The target is molybdopterin converting factor subunit 1, from Archaea: MLLKVKYFARFRELAGKGEEDFEVGDGINVLDLKKMILNDHPLLLSYESSMIVARNDNFARDEEYLRAGDEIDFFPPVSGG

The starting binder is a nanobody: EVQLQASGGGLVQAGGSLRLSCAASRSVSSDGLDGWYRQAPGKQRELVASIFPSGVTAYPDSVKGRFAISRDNAENTVYLQMNSLKPEDTAVYYCNTWLDVSLRFWGQGTQVTVSS

Structure prediction before any mutation:
């Protein structure tokens, strides 16, 4: 299946790109994708527990399974305050 | 402690194939996310293949349909089959395994050179 991954705010700088596409087999969830993204973009590692992940514009839970054509968005934590 | 050893690189003509191997000093791949990465001179390291503990694989568009990752847990070895090689695939290829944010292991790189 094809997935689109997008990085927002300073995550664009830390990942070195604003988006990328992956060909992925069936049967992975949001947590699996987070692990792959953190391994691919190690500057994001310190945000592993605090980053915000959205799947098709809704907050994503780790156990949600991915489907073809999904957009997965990665945001830094809400600051301040 | 885990040591990873990547091998199988070399010089190959464009359109050719190579199979890379990443052998671990002990069994770590059954529970970890294993991956192959490459870095060409003057470029950032990039992911070229991942295999999840479930056996599910993932590839970026740049190698889609040309590269295949596989794992032999009995041999503690992860493979990368590279087909239809292009000069832009020239790079040092690295393997890693990641058990969690604090347990990441990298192997030595193996040079792949694709001539036109």
């Amino acid at each position: 299946m094809l997935l689109k991954v997008k990085y927002f705010a300073r995550f664009r700088e830390l990942a070195g790109k604003g988006e990328e596409d992956f060909e992925v087999g069936d049967g992975i969830n949001v947590l699996d994708l987070k692990k792959m993204i953190l391994n691919d973009h190690p500057l994001l590692l310190s945000y592993e527990s605090s980053m915000i992940v959205a799947r098709n514009d809704n907050f994503a839970r780790d156990e949600e399974y991915l489907r073809a054509g999904d957009e997965i968005d990665f945001f830094p934590p809400v600051s301040g305050g | 402690e885990v040591q990873l050893q990547a091998s199988g690189g070399g010089l190959v003509q464009a359109g050719g194939s190579l199979r890379l191997s990443c052998a671990a000093s002990r069994s770590v791949s059954s529970d970890g996310l294993d991956g192959w990465y490459r870095q060409a001179p003057g470029k950032q390291r990039e992911l070229v293949a991942s295999i999840f503990p479930s056996g599910v694989t993932a590839y970026p568009d740049s190698v889609k349909g040309r590269f295949a990752i596989s794992r032999d847990n009995a041999e503690n070895t992860v493979y990368l089959q590279m087909n239809s090689l292009k000069p832009e695939d020239t790079a040092v290829y690295y393997c890693n395994t990641w058990l969690d944010v604090s347990l990441r292991f990298w192997g030595q790189g193996t040079q792949v050179t694709v001539s036109s």

The site spans a target strand and loop, from Asp21 to Ile28, and a helical surface, from Asp32 to Glu48. The binder's CDR2 runs alongside the strand, with backbone hydrogen bonds from Thr57 to target Gly25 and from Tyr59 to target Glu23. Binder Leu33, Leu47, Ser50, Phe52 and Ala58 gather around target Met36, while binder Tyr37 and Asn96 hydrogen-bond to target Asn39. CDR3 lays Trp98 and Val101 against the helices. Residues are numbered sequentially along each chain, without an antibody numbering scheme.

None of these binders has been made or tested, and all structures and binding effects are computed. Each design edits the baseline, meaning the best design so far, and is compared with it.

Changing valine 101 to leucine, in the binder's CDR3, is predicted to disfavor binding. Valine rests against target Leu45 and Glu48. Leucine keeps that nonpolar character and reaches farther, but the variant has no reliable placement on the target, so there are no new contacts to explain the result. Valine stays.

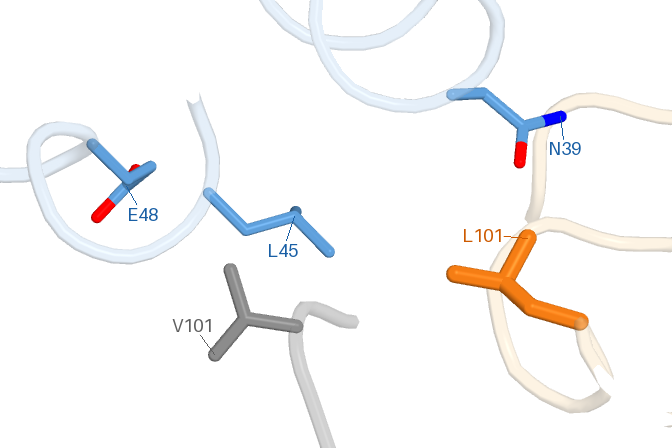
Valine 101 to leucine is overlaid on the baseline's pose near target Asn39, Leu45 and Glu48, with the old side chain gray, the new one orange and target residues blue. Only one of the repeated predictions is pictured each time, with dashes for its possible hydrogen bonds; the text follows the consensus of the predictions, so the two can differ.

In the model, tryptophan 98 to aspartate together with valine 101 to tyrosine appears to leave the binder worse at binding. The tryptophan covers target Lys35, Leu38, Asn39 and Leu45, and with both edits the complex becomes uncertain. Putting a small charged group on a partly greasy surface may be costly, as may fitting a ring into valine's space. The effects cannot be separated, and neither edit is kept.

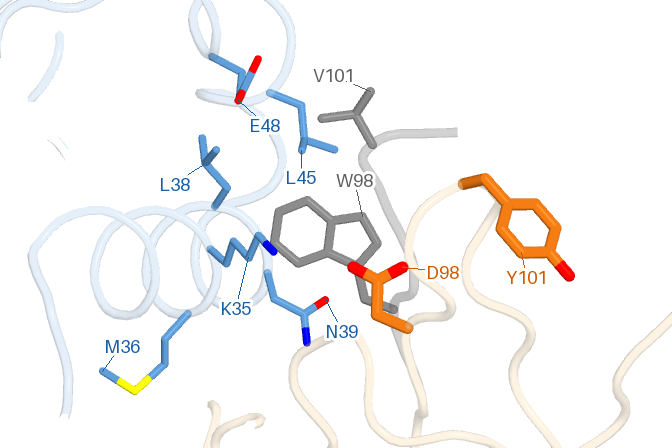
Tryptophan 98 to aspartate and valine 101 to tyrosine are overlaid near target Lys35, Leu38, Asn39, Leu45 and Glu48.

Tryptophan 98 to methionine, on its own, renders the binder much stickier toward the target in the prediction. Methionine keeps the contacts with target Lys35 and Asn39 and gives up those with Leu38 and Leu45. Covering more surface is therefore not always an advantage. A slim, flexible chain may settle beside the helix more comfortably than a broad, rigid ring. This design becomes the baseline.

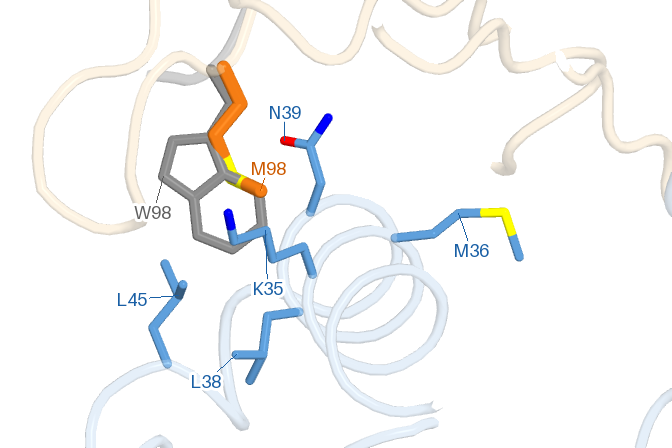
Tryptophan 98 to methionine is shown with target Lys35, Met36, Leu38, Asn39 and Leu45.

With Met98 in place, the valine 101 to leucine variant's affinity is estimated to be close to the baseline's. Leucine holds on to target Leu45 and Glu48 and also reaches Leu38, which the tryptophan used to touch. The same edit was unfavorable beside Trp98, suggesting that these binder positions compete for room. The added contact brings no clear gain, so valine remains.

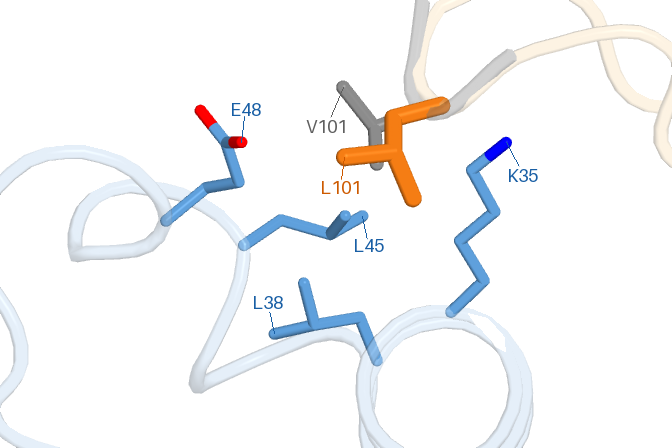
Valine 101 to leucine is shown with target Lys35, Leu38, Leu45 and Glu48.

Pair valine 101 to leucine with arginine 104 to asparagine, also in CDR3, and the binder is expected to bind better. Leucine again extends to target Leu38. Arginine only grazes target Asn39, Pro42 and Leu45, whereas the shorter asparagine hydrogen-bonds to Asn39. Amide side chains make good partners because each can both donate and accept. Since leucine alone was neutral, the gain probably comes from Asn104, at least in leucine's company. Both edits enter the baseline.

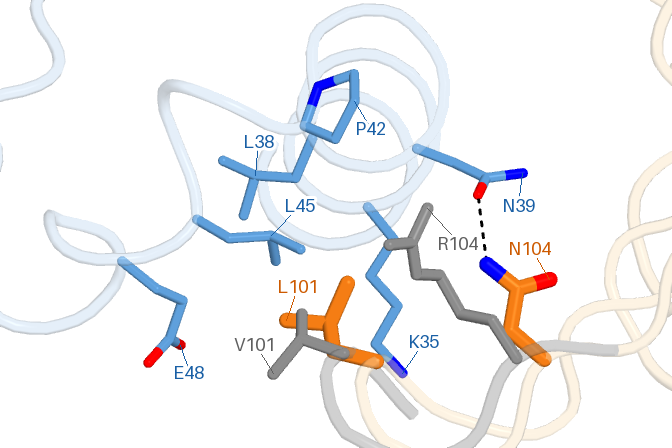
Valine 101 to leucine and arginine 104 to asparagine are shown with target Lys35, Leu38, Asn39, Pro42, Leu45 and Glu48.

A binder carrying alanine 58 to glycine, in CDR2, falls far short of the baseline in predicted binding. Alanine's methyl group sits against target Val24 and Met36. Glycine loses Met36 and only brushes Glu23 and Val24, and a contact gained between binder Leu33 and target Lys35 does not compensate. Removing the methyl probably leaves a gap and may loosen the paired strand, so alanine stays.

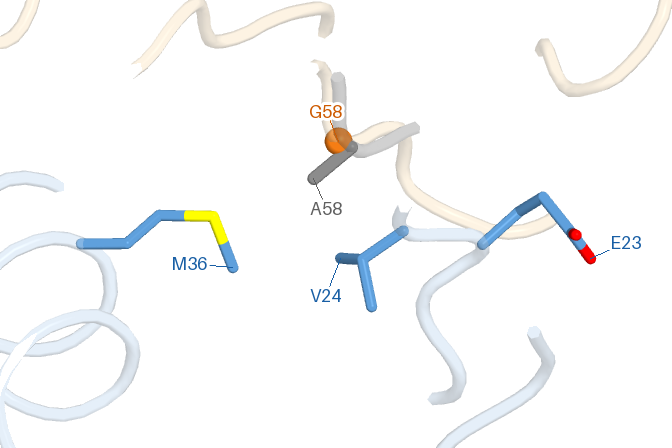
Alanine 58 to glycine is shown with target Glu23, Val24 and Met36.

Next door, tyrosine 59 to threonine has a roughly neutral influence on predicted binding. The hydrogen bond to target Glu23 joins backbone to backbone, and threonine, which is comfortable in strands, preserves it. Binder Lys64 loses its contact with Glu23 at little apparent cost. With nothing gained, the baseline keeps tyrosine.

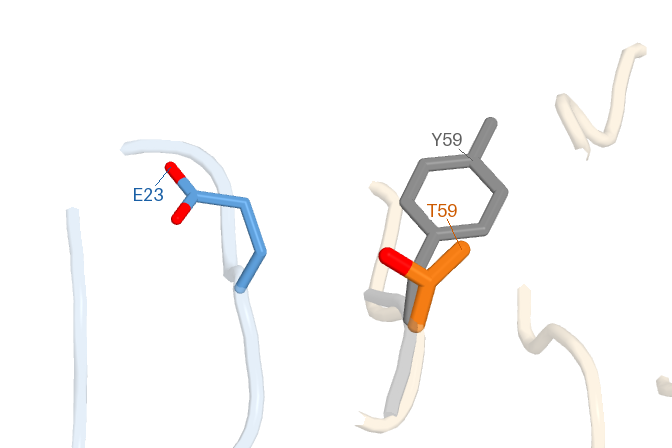
Tyrosine 59 to threonine is shown with target Glu23.

Methionine 98 to leucine appears, in the model, to leave the binder far worse at binding. Leucine still touches target Asn39 but loses Lys35. The two side chains are similar in size and greasiness, so shape is the likely difference: unbranched methionine can stretch along the hydrocarbon stem of a lysine, while leucine is shorter and forked. Methionine is retained.

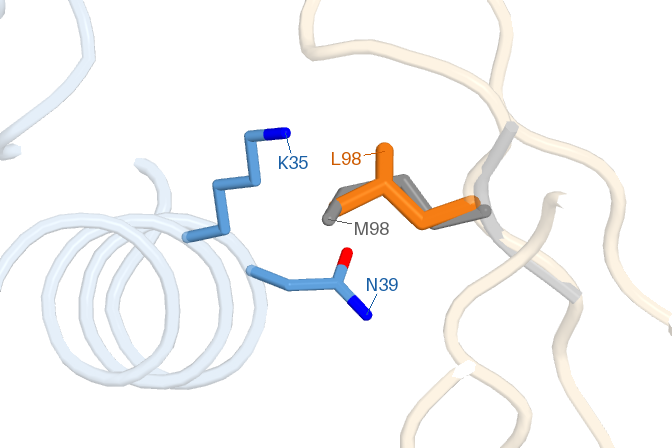
Methionine 98 to leucine is shown with target Lys35 and Asn39.

Valine 56 to histidine, combined with leucine 101 to valine, renders the binder much less sticky in the calculation. In the baseline, Val56 of CDR2 nestles against target Gly25, Gly27 and Ile28, and Leu101 meets target Leu38, Leu45 and Glu48. The variant finds no dependable binding position. Valine and leucine were about equal at 101 before Asn104 arrived, so suspicion falls on the larger, more polar histidine, though it is not tested alone. Both edits are dropped.

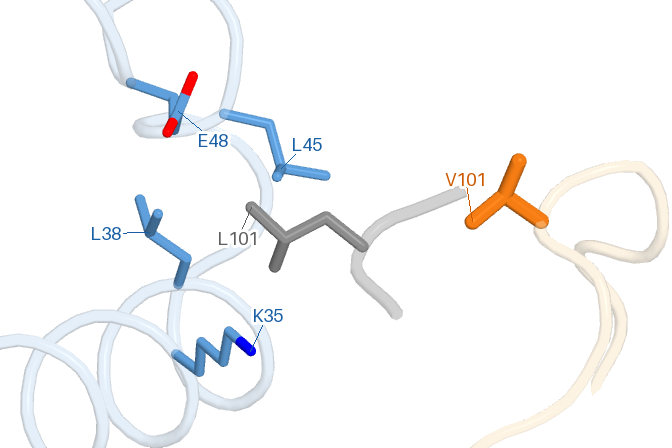
Leucine 101 to valine is overlaid near target Lys35, Leu38, Leu45 and Glu48.

The asparagine 104 to glycine variant's affinity is estimated to be far below the baseline's. The hydrogen bond to target Asn39 disappears, and glycine makes no lasting contact in its place. The binder also shifts, separating its Tyr37 from target Asp40 and its Leu101 from target Leu38. Asparagine seems to help hold the wider interface in position, and it stays.

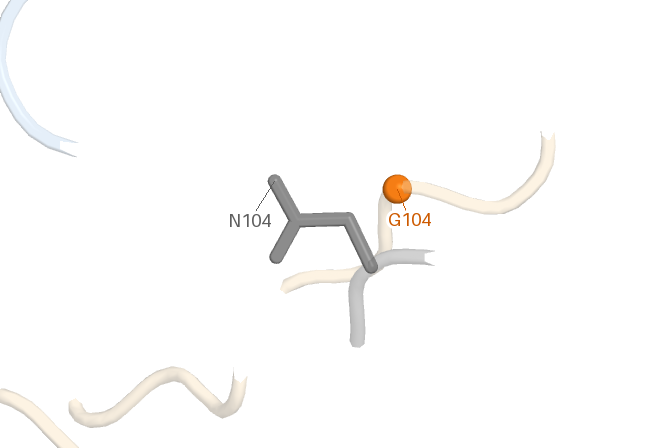
Asparagine 104 to glycine is shown with the earlier binder overlaid on the new pose and no target residue near enough to draw.

Take phenylalanine 52 to aspartate and threonine 57 to serine, both in CDR2, and binding is expected to be much worse. The phenylalanine ring lies across target Ile28, Asp32 and Met36, and threonine bonds to target Gly25 through its backbone. No trustworthy complex emerges for the variant. Serine could in principle keep that bond, whereas aspartate removes nonpolar cover and would bring negative charge near Asp32. Aspartate is thus the likelier cause, but that is an inference from a double edit. Neither is kept.

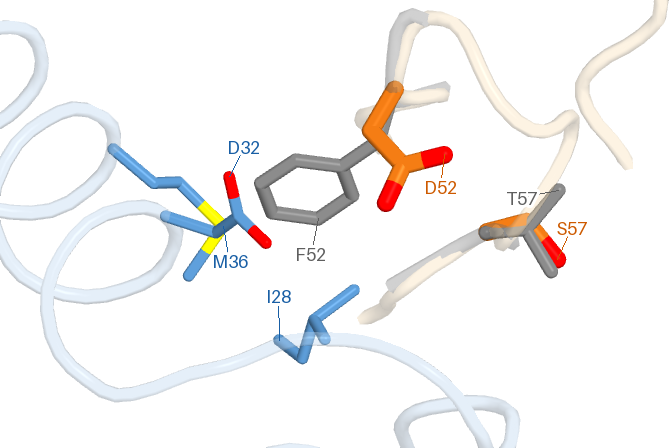
Phenylalanine 52 to aspartate and threonine 57 to serine are overlaid near target Ile28, Asp32 and Met36.

A binder with alanine 58 to glutamine greatly underperforms the baseline in modelled binding, and its position on the target is unresolved. A long polar side chain probably cannot fit where alanine meets target Val24 and Met36. Taken with the glycine result, this suggests a space suited to about one methyl group. Alanine remains.

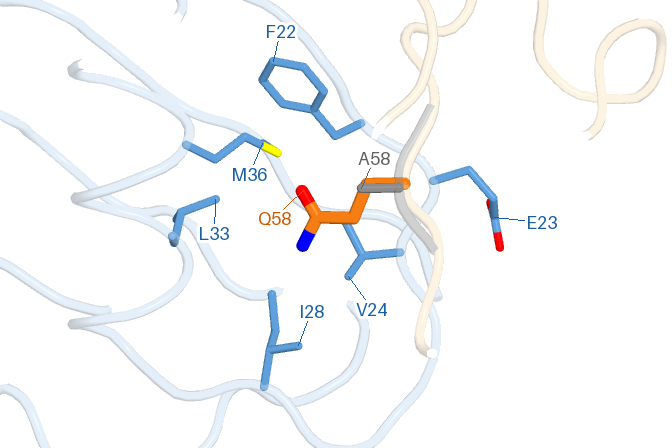
Alanine 58 to glutamine is overlaid near target Phe22, Glu23, Val24, Ile28, Leu33 and Met36.

Methionine 98 to phenylalanine is predicted to strongly disfavor binding. The ring touches target Lys35 and Asn39, just as methionine does, but binder Leu101 loses target Leu38. Like tryptophan, phenylalanine may be too rigid and wide to sit here without disturbing its neighbors. The edit is set aside.

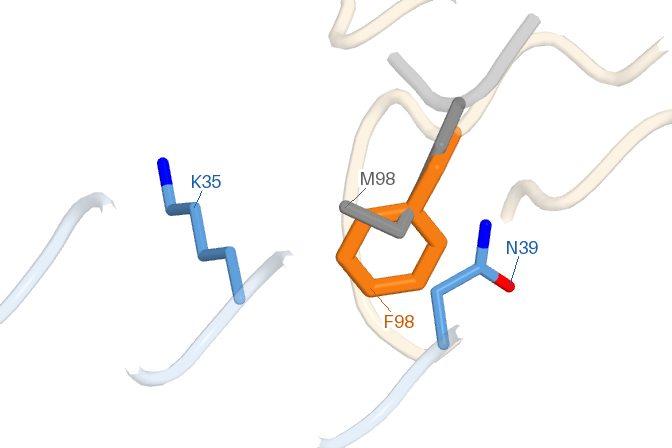
Methionine 98 to phenylalanine is shown with target Lys35 and Asn39.

In the model, methionine 98 to phenylalanine plus asparagine 104 to isoleucine appears to leave the binder far worse at binding. Phenylalanine adds target Leu45 to Lys35 and Asn39, isoleucine also leans on Leu45, and binder Tyr37 gains packing against target Asn39. Isoleucine, however, cannot supply asparagine's hydrogen bond to Asn39. Phenylalanine is already costly alone, so isoleucine's share is unclear, but the extra packing does not rescue the design. The baseline stands.

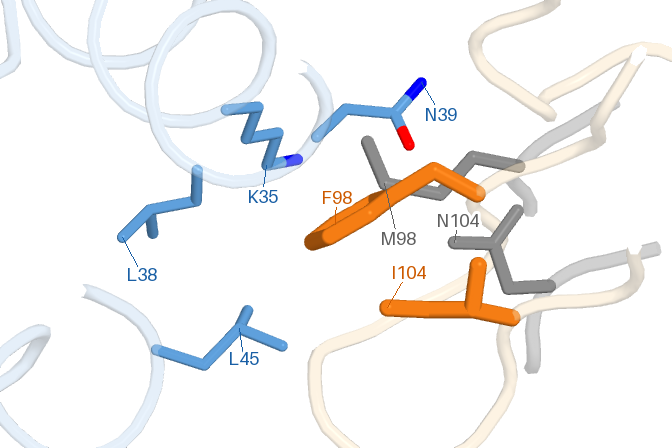
Methionine 98 to phenylalanine and asparagine 104 to isoleucine are shown with target Lys35, Leu38, Asn39 and Leu45.

Valine 56 to alanine with alanine 58 to leucine renders the binder much less sticky in the prediction, with no settled arrangement of the complex. The smaller residue at 56 would offer less to the target's loop around Gly25 and Ile28, while the larger one at 58 may crowd target Val24 and Met36. Crowding would agree with the glutamine result, although either edit could be responsible. Both are discarded.

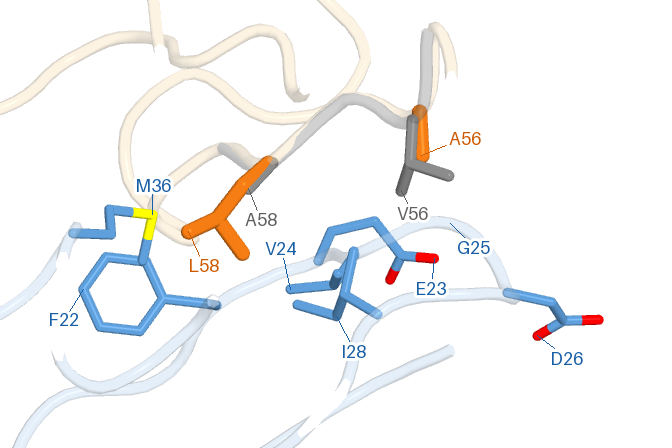
Valine 56 to alanine and alanine 58 to leucine are overlaid near target Phe22, Val24, Gly25, Ile28 and Met36.

The serine 29 to phenylalanine variant, edited in CDR1, has an estimated affinity higher than the baseline's. Neither residue makes a persistent contact with the target, and binder Ser50 actually loses its contact with target Met36. The contacts do not explain this gain, and an effect on the shape of CDR1 is only a guess. Phe29 joins the baseline.

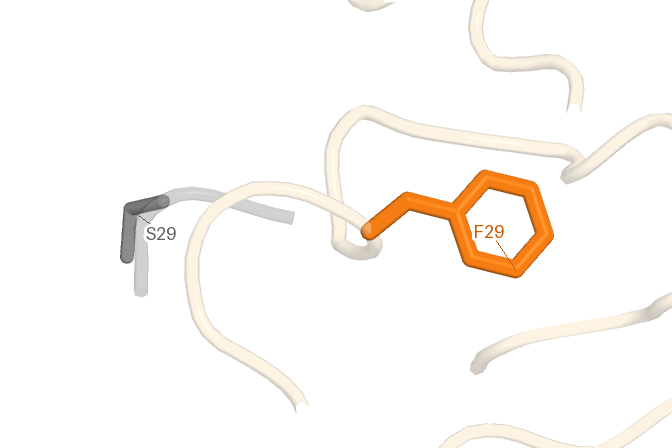
Serine 29 to phenylalanine is shown with the earlier binder overlaid on the new pose and no target residue close enough to draw.

With leucine 33 to proline, also in CDR1, the binder is expected to bind much worse. Leucine is part of the cluster around target Met36, and the proline variant cannot be placed with confidence. Proline has less reach, restricts the backbone and lacks an amide hydrogen, so it could disrupt both the packing and the loop. Leucine stays.

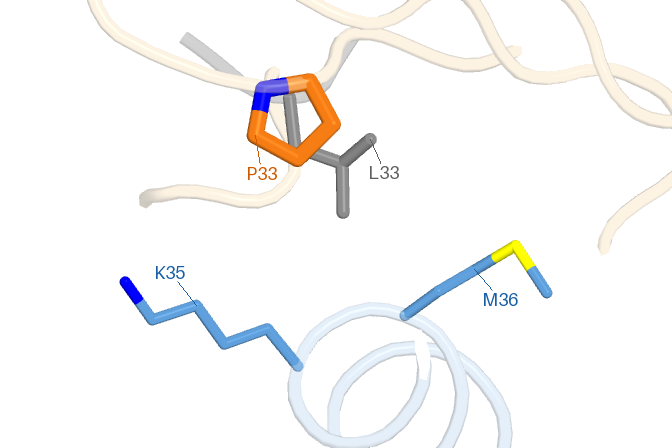
Leucine 33 to proline is overlaid near target Lys35 and Met36.

A binder carrying methionine 98 to phenylalanine, now alongside Phe29, greatly underperforms the baseline in predicted binding. The ring again meets target Lys35 and Asn39, and binder Leu101 again parts from target Leu38. Binder Leu33 picks up target Lys35 without making good the loss. The repeat supports the idea that a ring fits poorly here, and methionine is kept.

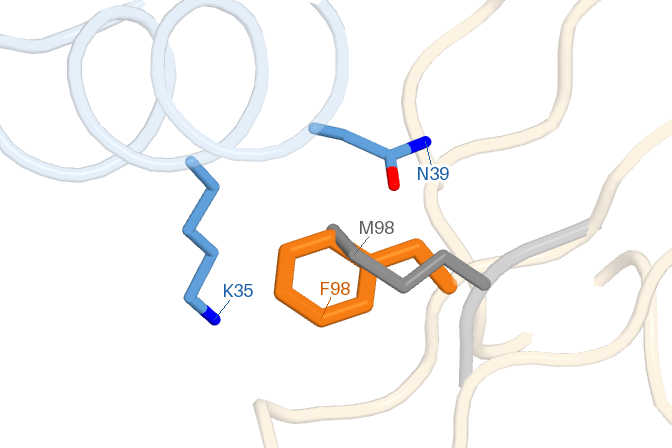
Methionine 98 to phenylalanine, in the binder carrying Phe29, is shown with target Lys35 and Asn39.

The best design overall carries serine 29 to phenylalanine, tryptophan 98 to methionine, valine 101 to leucine and arginine 104 to asparagine. It is predicted to bind far better than the starting nanobody, with a confidently modelled interface.

Its sequence is: EVQLQASGGGLVQAGGSLRLSCAASRSVFSDGLDGWYRQAPGKQRELVASIFPSGVTAYPDSVKGRFAISRDNAENTVYLQMNSLKPEDTAVYYCNTMLDLSLNFWGQGTQVTVSS

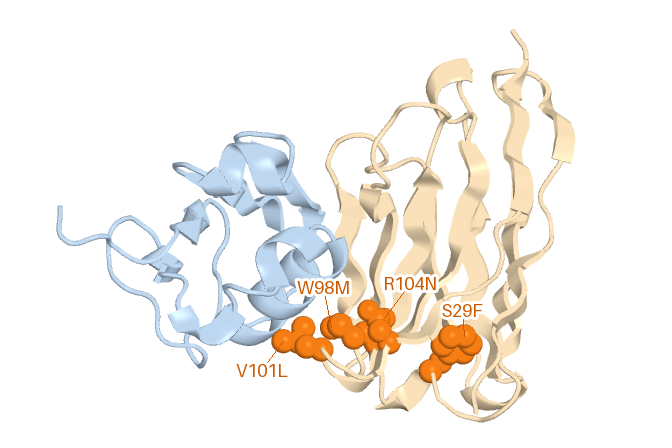
The final complex is shown with the target pale blue, the binder pale orange and the side chains that differ from the start as orange spheres.

Along this target's strand, the predictions favor backbone pairing, from binder Thr57, Tyr59 and Asp61 to target Gly25, Glu23 and Asp21, with threonine also tolerated at 59. Around target Val24, Ile28 and Met36, they favor close nonpolar packing from binder Leu33, Leu47, Phe52, Val56 and especially the small Ala58. Target Asn39 calls for hydrogen-bonding partners, supplied by binder Tyr37, Asn96 and Asn104. Beside the helices, the preference is for slender methionine at binder position 98, against target Lys35 and Asn39, and a modest aliphatic residue at 101, against target Leu45 and Glu48. Binder Phe29 is favored too, for reasons the contacts leave open.

The predictions argue against leucine or aromatic rings at binder position 98, shrinking or enlarging Ala58, proline at 33 and giving up the amide at 104. Aspartate at 52 or 98, histidine or alanine at 56 and tyrosine at 101 are suspect as well, though each appears only alongside another edit.